# Reading an antibody interface on FliW

The target is the flagellar assembly factor FliW from Microbacteriaceae: MNLTFIAPPPGFDPHTVFDLTTVEGAAGLYTLEDVDGADLRLFLVAPQLFVPDYSPELTTEHFAPLGAADASDVDVFVVASIEDGAPVVNLLAPILVNPSTLSATQVILDEKDWPLRAELIRPAA

The starting binder is an antibody Fv: VH: EVQLQQSGPELVKPGASVKMSCKASGYTFDVFPTHWVKQKPGQGLEWIGYIYPEEGEIKYNEKFKGKATLTSDKSSSTAYMELSSLASEDSAVYYCARGYGFFGIDYWGQGTLVTVSA VL: NIMMTQSPSSLAVSAGEKVTMSCKSSQSVESEHFGLNFLAWYQQKPGQSPKLLIYWAKTRDSGVPDRFTGSGSGTDFTLTISSVQAEDLAVYYCHQTVSGSTFGGGTKLEIK

Predicted starting complex, target first:
């Protein structure tokens, strides 16, 4: 999926066009890579299965710049990195994607104290 | 309480087919792949494949293409595996198990014993 | 296809002893550029289904005792039991999911 960010993601200035692709063998993990070969990439996690308690409240200010009329029109991803061999995710600053417009943005949530660094733990049944 | 309840043991003749079931409970069946694993008596584990009902995706270990056929029924939260053209080397316990993305396989059924006897 | 080789095939130890077992893959099980090892360890007690012990090479699953430790990266992995208990009698399997799915041949642990 080829995405245009409404502004460069932090650390990726001036790049706004990225390719979002699944990671083979790792359902729920994605790469976000710069399309012009700058070796710029992020790893994203789809949080609905992997962080089941994550329920960000999105506002019109978050999703309207993406051409979305409602929060349910955008997909939510969280940036992941590896710490001590395990994924750590940023729940405070999700990446929003409108799959209809192929636009994206990273927003900072301010309604709850979502952590900047959350360890992923397999949810107990 | 995630559970995978498998169908009972099967005694079958060479050349026949068998279809076994794996009923899921305690989770949303459609959004998790169901894996199938073979274990011959006193031997190790061998991955057969998975079925992912939400995506409609099925993947097989090349060794089991043509031997195993995976299907599912979303309304009953049940995965199925059919084994065809049974031979003595197909005698094993067959497990179903839940895949959980990049966490890997987390919950296993109790296994279905298949015995192929002339 | 990624081959997974475990050693030793079996071992016997007294309760309270430290045990290590090896799992080696024919290719890296580390995700490209992310650095996550798609390597799990399973415990299978006699007559039972396998049980997940460790995922991502080093992360213990919930309820797994601290005496179980996973280590390694890339192609070389180790499961260590720091003080073996009688209930640890089992076969231990490593498992990769970076490309398809492959189990190792298992290490059988006996307690004497």
């Amino acid at each position: 999926m080829n995405l245009t960010f409404i502004a460069p993601p932090p650390g990726f200035d001036p790049h706004t066009v990225f390719d979002l692709t699944t990671v083979e063998g790792a359902a729920g993990l994605y790469t976000l890579e710069d399309v012009d070969g700058a070796d710029l990439r992020l790893f994203l996690v789809a949080p609905q299965l992997f962080v089941p308690d994550y329920s960000p409240e999105l506002t019109t200010e978050h999703f309207a710049p993406l051409g979305a009329a409602d929060a349910s029109d955008v997909d939510v991803f969280v940036v992941a990195s590896i710490e001590d061999g395990a994924p750590v995710v940023n729940l405070l600053a999700p990446i929003l994607v409108n799959p209809s417009t192929l636009s994206a943005t990273q927003v900072i949530l301010d309604e709850k104290d979502w952590p900047l660094r959350a360890e992923l733990i397999r949810p107990a049944a | 309480e995630v559970q995978l309840q498998q169908s009972g043991p099967e005694l079958v003749k060479p050349g026949a087919s068998v279809k076994m079931s794996c009923k899921a409970s305690g989770y949303t069946f459609d959004v998790f792949p169901t894996h199938w694993v073979k274990q011959k008596p006193g031997q190790g584990l061998e991955w057969i494949g998975y079925i992912y009902p939400e995506e409609g995706e099925i993947k097989y270990n090349e060794k089991f293409k043509g031997k195993a056929t995976l299907t599912s029924d979303k309304s009953s939260s049940t995965a199925y595996m059919e084994l065809s053209s049974l031979a003595s080397e197909d005698s094993a316990v067959y497990y179903c198990a839940r895949g959980y993305g990049f966490f890997g396989i987390d919950y296993w059924g109790q296994g279905t014993l298949v015995t192929v006897s002339a | 296809n990624i081959m997974m080789t475990q050693s030793p095939s079996s071992l016997a130890v007294s309760a309270g002893e430290k045990v290590t077992m090896s799992c080696k893959s024919s290719q890296s099980v580390e995700s490209e550029h992310f650095g996550l090892n798609f390597l799990a360890w399973y415990q299978q007690k006699p007559g039972q289904s396998p049980k997940l012990l460790i995922y991502w090479a080093k992360t213990r699953d919930s309820g797994v005792p601290d005496r179980f430790t996973g280590s390694g990266s890339g192609t070389d992995f180790t499961l260590t039991i720091s003080s073996v208990q009688a209930e640890d009698l089992a076969v231990y399997y490593c498992h990769q999911t970076v490309s398809g799915s492959t189990f190792g041949g298992g290490t059988k642990l006996e307690i004497k």

The site includes a loop from V23 to A27, hydrophobic surface around L29, F43, F50 and P87, and a tail bearing R122. Binder residues carry H: or L: for the heavy or light chain, numbered sequentially along each, and target residues have no prefix. All structures and outcomes here are computed, not measured.

## CDR-H1 and the V23–A27 loop

Trial 1 is H:P33→Y + L:G35→E. The proline has no steady target contact, and the glycine grazes I82. Is the pair likely to make the binder stickier?

Result: Yes, likely stickier, and it becomes the running best. H:Y33 lies against G25, A26 and A27 and hydrogen-bonds to the G25 backbone, while L:E35 still only grazes I82. The tyrosine looks like the main contributor, though neither mutation is tested alone.

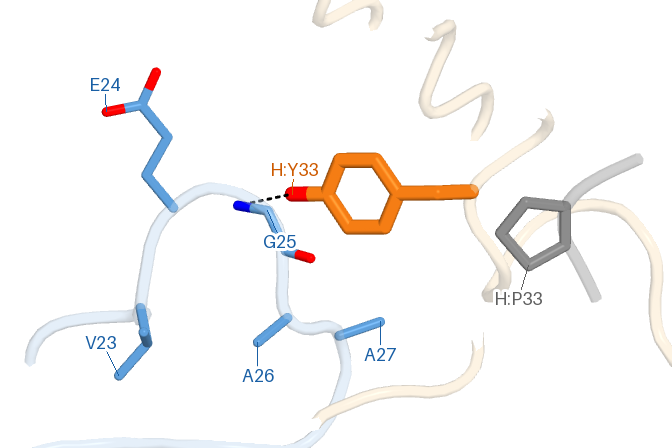
H:P33→Y beside target residues V23 to A27, with the old side chain gray, the new one orange and the target blue. Each close-up shows one of several predicted models, with close polar atoms joined by dashes; the text follows the consensus of the predictions, so the two can differ.

Trial 2, H:Y33→F + L:E35→D, removes the hydroxyl from that ring and shortens the acid near I82. How does it compare with the running best?

Result: It probably underperforms. H:F33 keeps only A27, and L:D35 brushes I82 and G85. Small residues leave a loop's backbone exposed, so the lost hydrogen bond is a plausible cause.

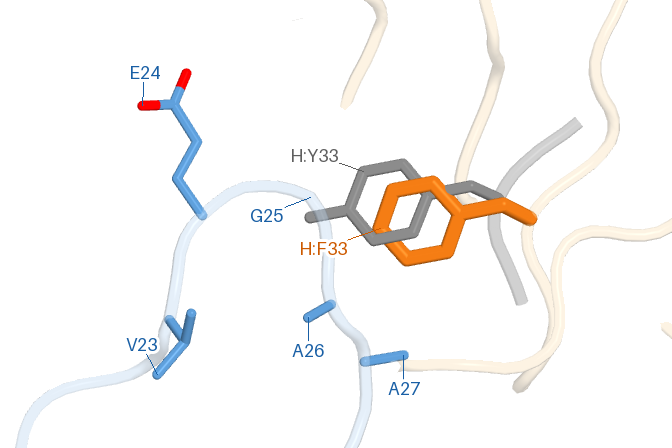
H:Y33→F beside target residues V23 to A27.

Trial 3, H:G99→L, adds a side chain to a CDR-H3 position with no steady target contact. How would binding shift?

Result: It would probably strengthen, and the mutation is kept. H:L99 only skims G25, while at E24 packing by H:E57 replaces the H:K59 salt bridge. These contacts hardly explain the gain, but leucine may steady the loop.

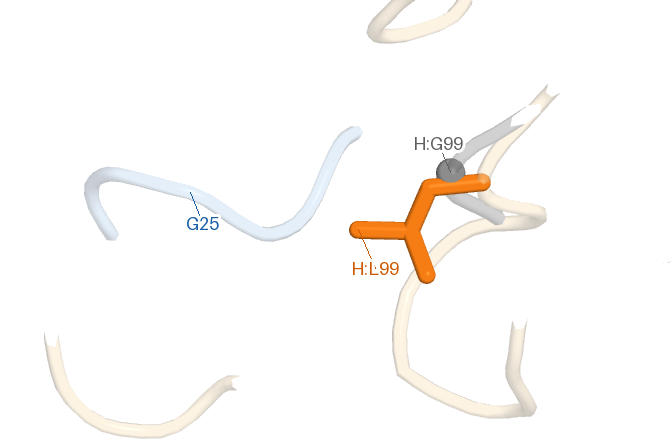
H:G99→L near target G25.

Trial 4, H:V31→M, lengthens a residue that grazes A27. Does the variant retain less affinity than the running best?

Result: No, predicted affinity is about the same, so valine stays. Methionine brushes A27 and L49 without settling against either.

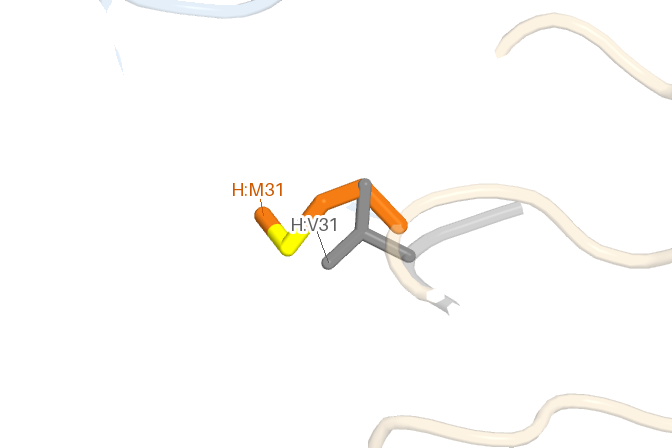
H:V31→M, with no target residue close enough to be drawn.

## CDR-H3, its neighbours and the surface around F50

Trial 5, H:G101→L, replaces a glycine lying lightly against G25, A26, A27 and F50. Does it improve binding, or is it a liability?

Result: It is predicted to be a serious liability. Leucine packs against A27, L49 and F50, but H:F32 and H:Y100 both lose L49. The larger residue may crowd its neighbours or disfavor a backbone shape that glycine allows.

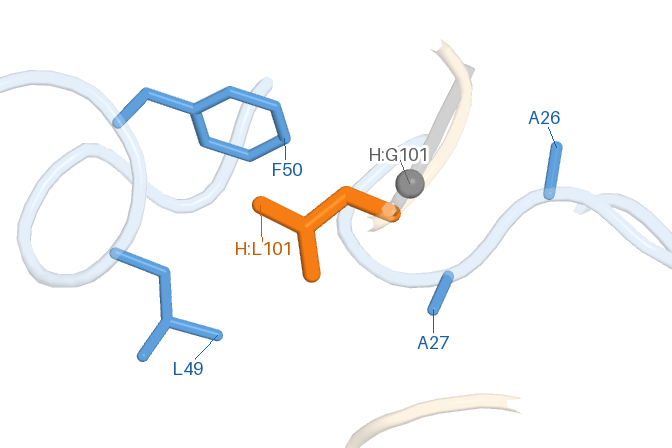
H:G101→L among target A26, A27, L49 and F50.

Trial 6 is H:E55→S + H:F102→L. The glutamate grazes T22, and the phenylalanine nestles among L29, F50, P87 and L120. Does the binder attach better afterwards?

Result: No, it likely attaches less well. H:S55 has no steady contact, and H:L102 keeps L29 and F50 but loses P87 and L120. Leucine seems too small to span this hollow, though the serine may share the blame.

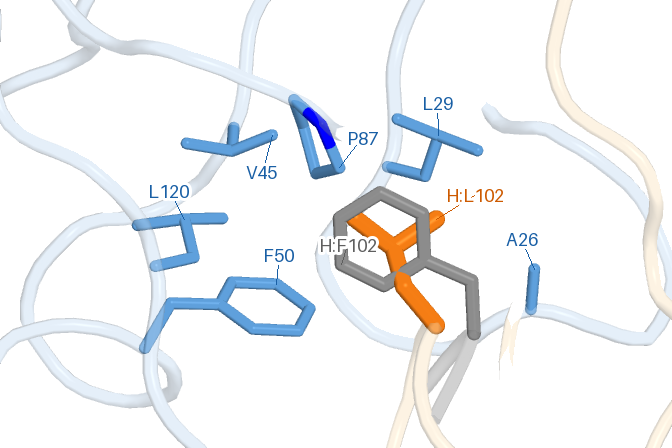
H:F102→L among target L29, F50, P87 and L120.

Trial 7, H:F32→I + H:D106→Y, changes a ring resting on L49 and an aspartate salt-bridged to R122. Is the binder likely to be stickier?

Result: No, likely far less sticky. The complex cannot be modelled reliably, so there are no new contacts to read. Losing the charge pair is one possible cause.

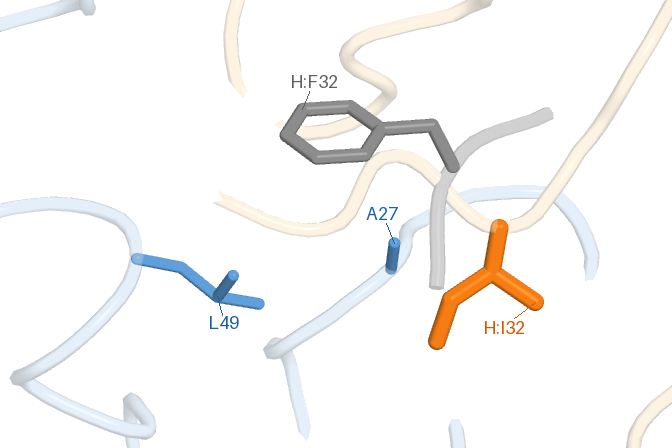
H:F32→I near target A27 and L49.

Trial 8 is H:F103→W + L:Y55→D. The phenylalanine touches F50, I121, R122 and P123, while the framework tyrosine rests on R122 and hydrogen-bonds to its backbone. How does this compare with the running best?

Result: It probably underperforms. Tryptophan trades P123 for L120, and L:D55 makes no steady contact. An acid near an arginine sounds attractive, but this one is perhaps too short to replace what the tyrosine supplies.

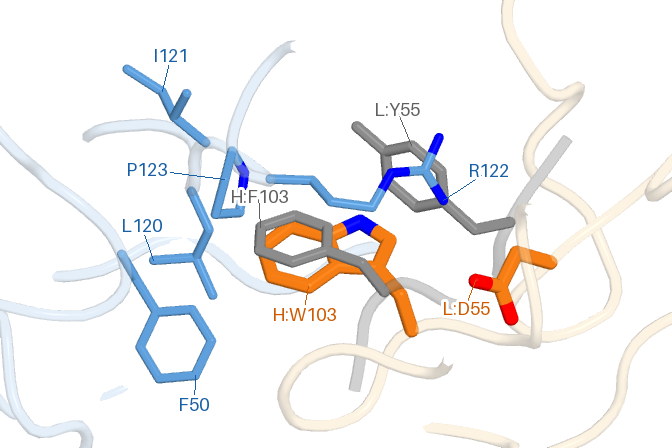
H:F103→W + L:Y55→D beside target F50 and L120 to P123.

Trial 9, H:F102→E + L:E35→N, swaps the ring among L29, F50, P87 and L120 for an acid and neutralizes the residue grazing I82. How would binding shift?

Result: It would likely weaken sharply. H:E102 packs only against A26 and L29, while L:N35 still grazes I82. Stripping water from a charge in hydrophobic surroundings is costly, which probably accounts for much of the drop.

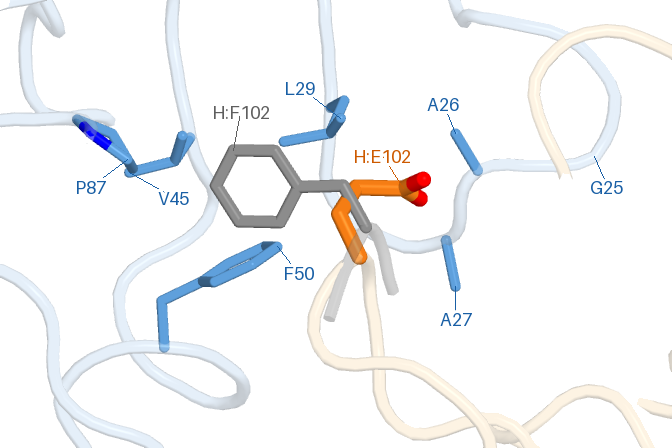
H:F102→E among target A26, L29, F50 and P87.

Trial 10, H:F103→W + H:D106→F, enlarges the ring between F50 and the tail and replaces the acid paired with R122. Does the variant retain less affinity?

Result: Yes, it is predicted to retain far less. Tryptophan keeps the old contacts and adds L120. H:F106 still leans on R122, but the salt bridge is gone, as is the L:Y55 hydrogen bond. Packing apparently cannot replace those polar links.

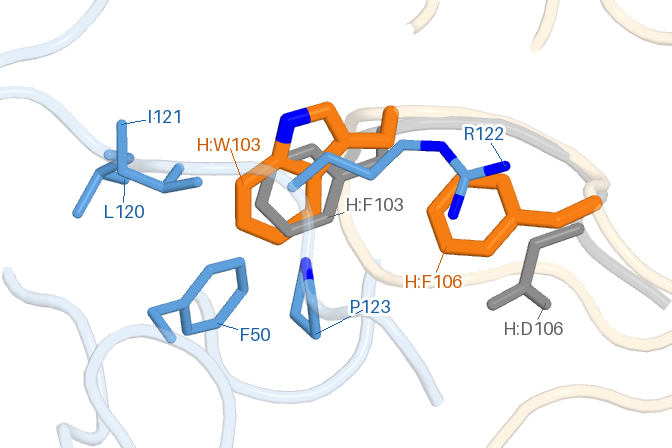
H:F103→W + H:D106→F beside target F50 and L120 to P123.

Trial 11, H:F32→V, shrinks the residue resting on L49. Is it an improvement or a liability?

Result: Neither; it is predicted to be neutral, and phenylalanine stays. Valine has no steady contact, while H:G101 gains a backbone hydrogen bond to A27. The ring seems dispensable, which points toward H:D106→Y as the trouble in trial 7.

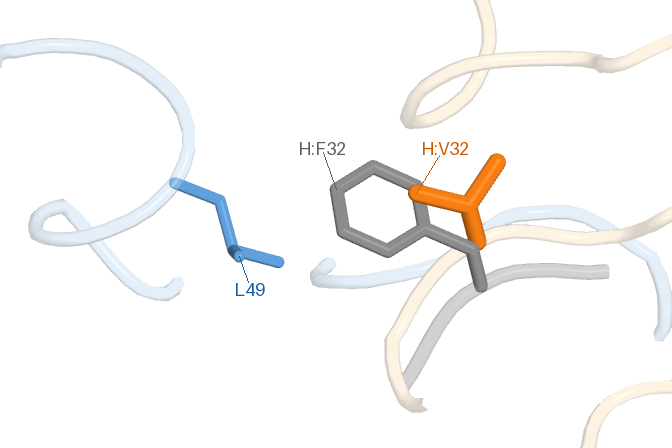
H:F32→V near target L49.

## The light-chain loops and the R122 tail

Trial 12 is L:S31→P + L:H33→G. The serine has no steady target contact, and the histidine packs against V23, T31 and F43. Does the binder attach better afterwards?

Result: Yes, it likely attaches better, and both mutations carry forward. L:P31 stays off the target and L:G33 only brushes R41 and F43. Elsewhere, H:K59 regains its E24 salt bridge and H:G101 hydrogen-bonds to the A27 backbone. Those links also appear in neutral trial 11, so they do not fully explain the gain. Proline and glycine may give CDR-L1 a better-fitting turn.

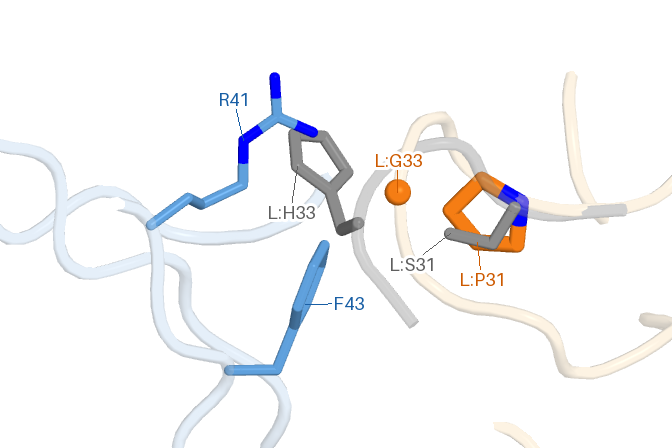
L:S31→P + L:H33→G near target R41 and F43, with the old binder laid onto the new pose.

Trial 13, H:D106→Y + L:K58→Y, replaces the acid paired with R122 and a lysine hydrogen-bonded to the D84 backbone. Is the binder likely to be stickier?

Result: No, likely much less sticky. L:Y58 rests on G85, and H:Y106 finds no steady contact. Both polar links disappear, and either loss could matter.

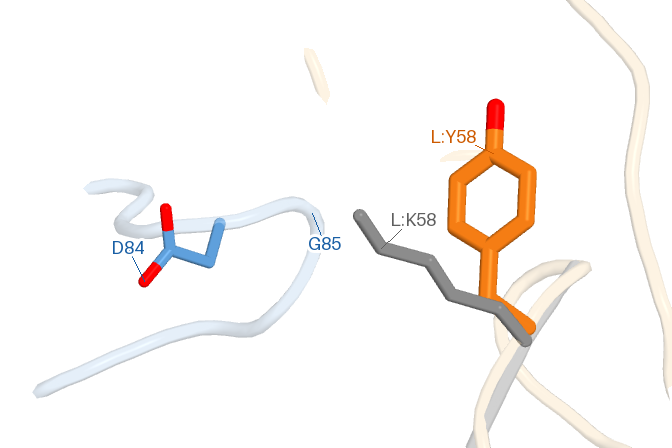
L:K58→Y near target D84 and G85.

Trial 14, H:L99→I + H:D106→R, reshapes the residue skimming G25 and reverses the charge facing R122. How does it compare with the running best?

Result: It probably underperforms. H:I99 loses G25, and H:R106 packs against R122, placing like charges together. Its new hydrogen bond to the A124 backbone may help explain why the drop is milder than with aromatic replacements.

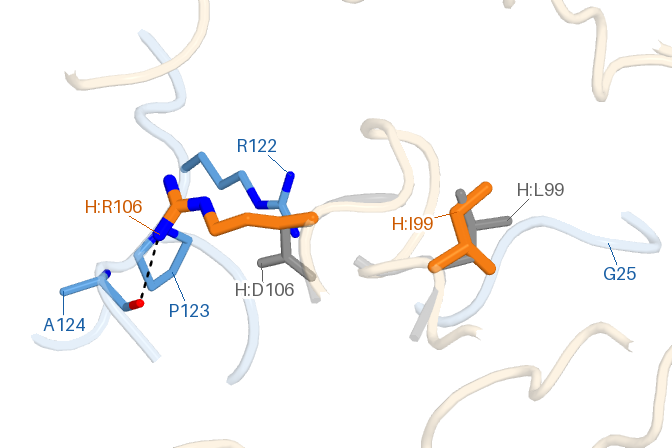
H:L99→I + H:D106→R near target G25 and R122 to A124.

Trial 15, H:L99→V + L:F34→Y, shortens the residue skimming G25 and adds a hydroxyl to a ring among L29, F43, A80 and I82. How would binding shift?

Result: It would likely weaken. H:V99 has no steady contact, and L:Y34 moves toward R41 and L42, keeping F43 but leaving L29, A80 and I82. The hydroxyl may be unwelcome in that nonpolar patch, though the valine could also contribute.

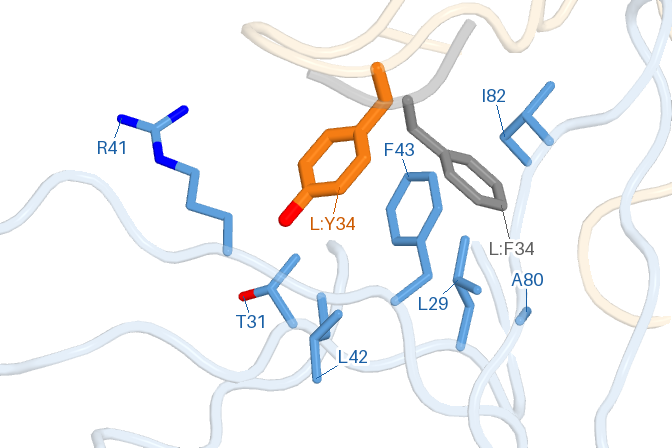
L:F34→Y among target L29, R41, F43, A80 and I82.

## What FliW wants from a binder

The best design comes from trial 12 and carries H:P33→Y + H:G99→L + L:S31→P + L:H33→G + L:G35→E. It is predicted to bind far better than the starting antibody, with a confidently modelled interface.

Its sequences are: VH: EVQLQQSGPELVKPGASVKMSCKASGYTFDVFYTHWVKQKPGQGLEWIGYIYPEEGEIKYNEKFKGKATLTSDKSSSTAYMELSSLASEDSAVYYCARLYGFFGIDYWGQGTLVTVSA VL: NIMMTQSPSSLAVSAGEKVTMSCKSSQSVEPEGFELNFLAWYQQKPGQSPKLLIYWAKTRDSGVPDRFTGSGSGTDFTLTISSVQAEDLAVYYCHQTVSGSTFGGGTKLEIK

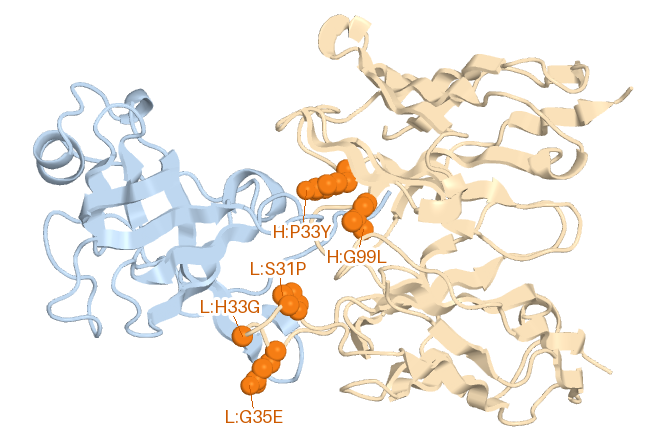
The whole final complex, with the target pale blue, the binder pale orange and side chains that differ from the start as orange spheres.

The predictions favor phenylalanine at H:102, H:103 and L:34, covering the hydrophobic surface around L29, F43 and F50. The V23–A27 loop suits partners for its backbone, namely tyrosine at H:33 and glycine at H:101. At R122, aspartate at H:106 is favored: every variant replacing it fares worse, although each also carries another mutation.

Away from the closest contacts, the predictions favor leucine at H:99 and the L:P31 and L:G33 pair, perhaps for loop shape, while H:31 and H:32 tolerate the single hydrophobic swaps tried. They argue against bulk at H:101, a smaller or charged residue at H:102, a hydroxyl at L:34, and giving up the polar links to R122 for extra packing.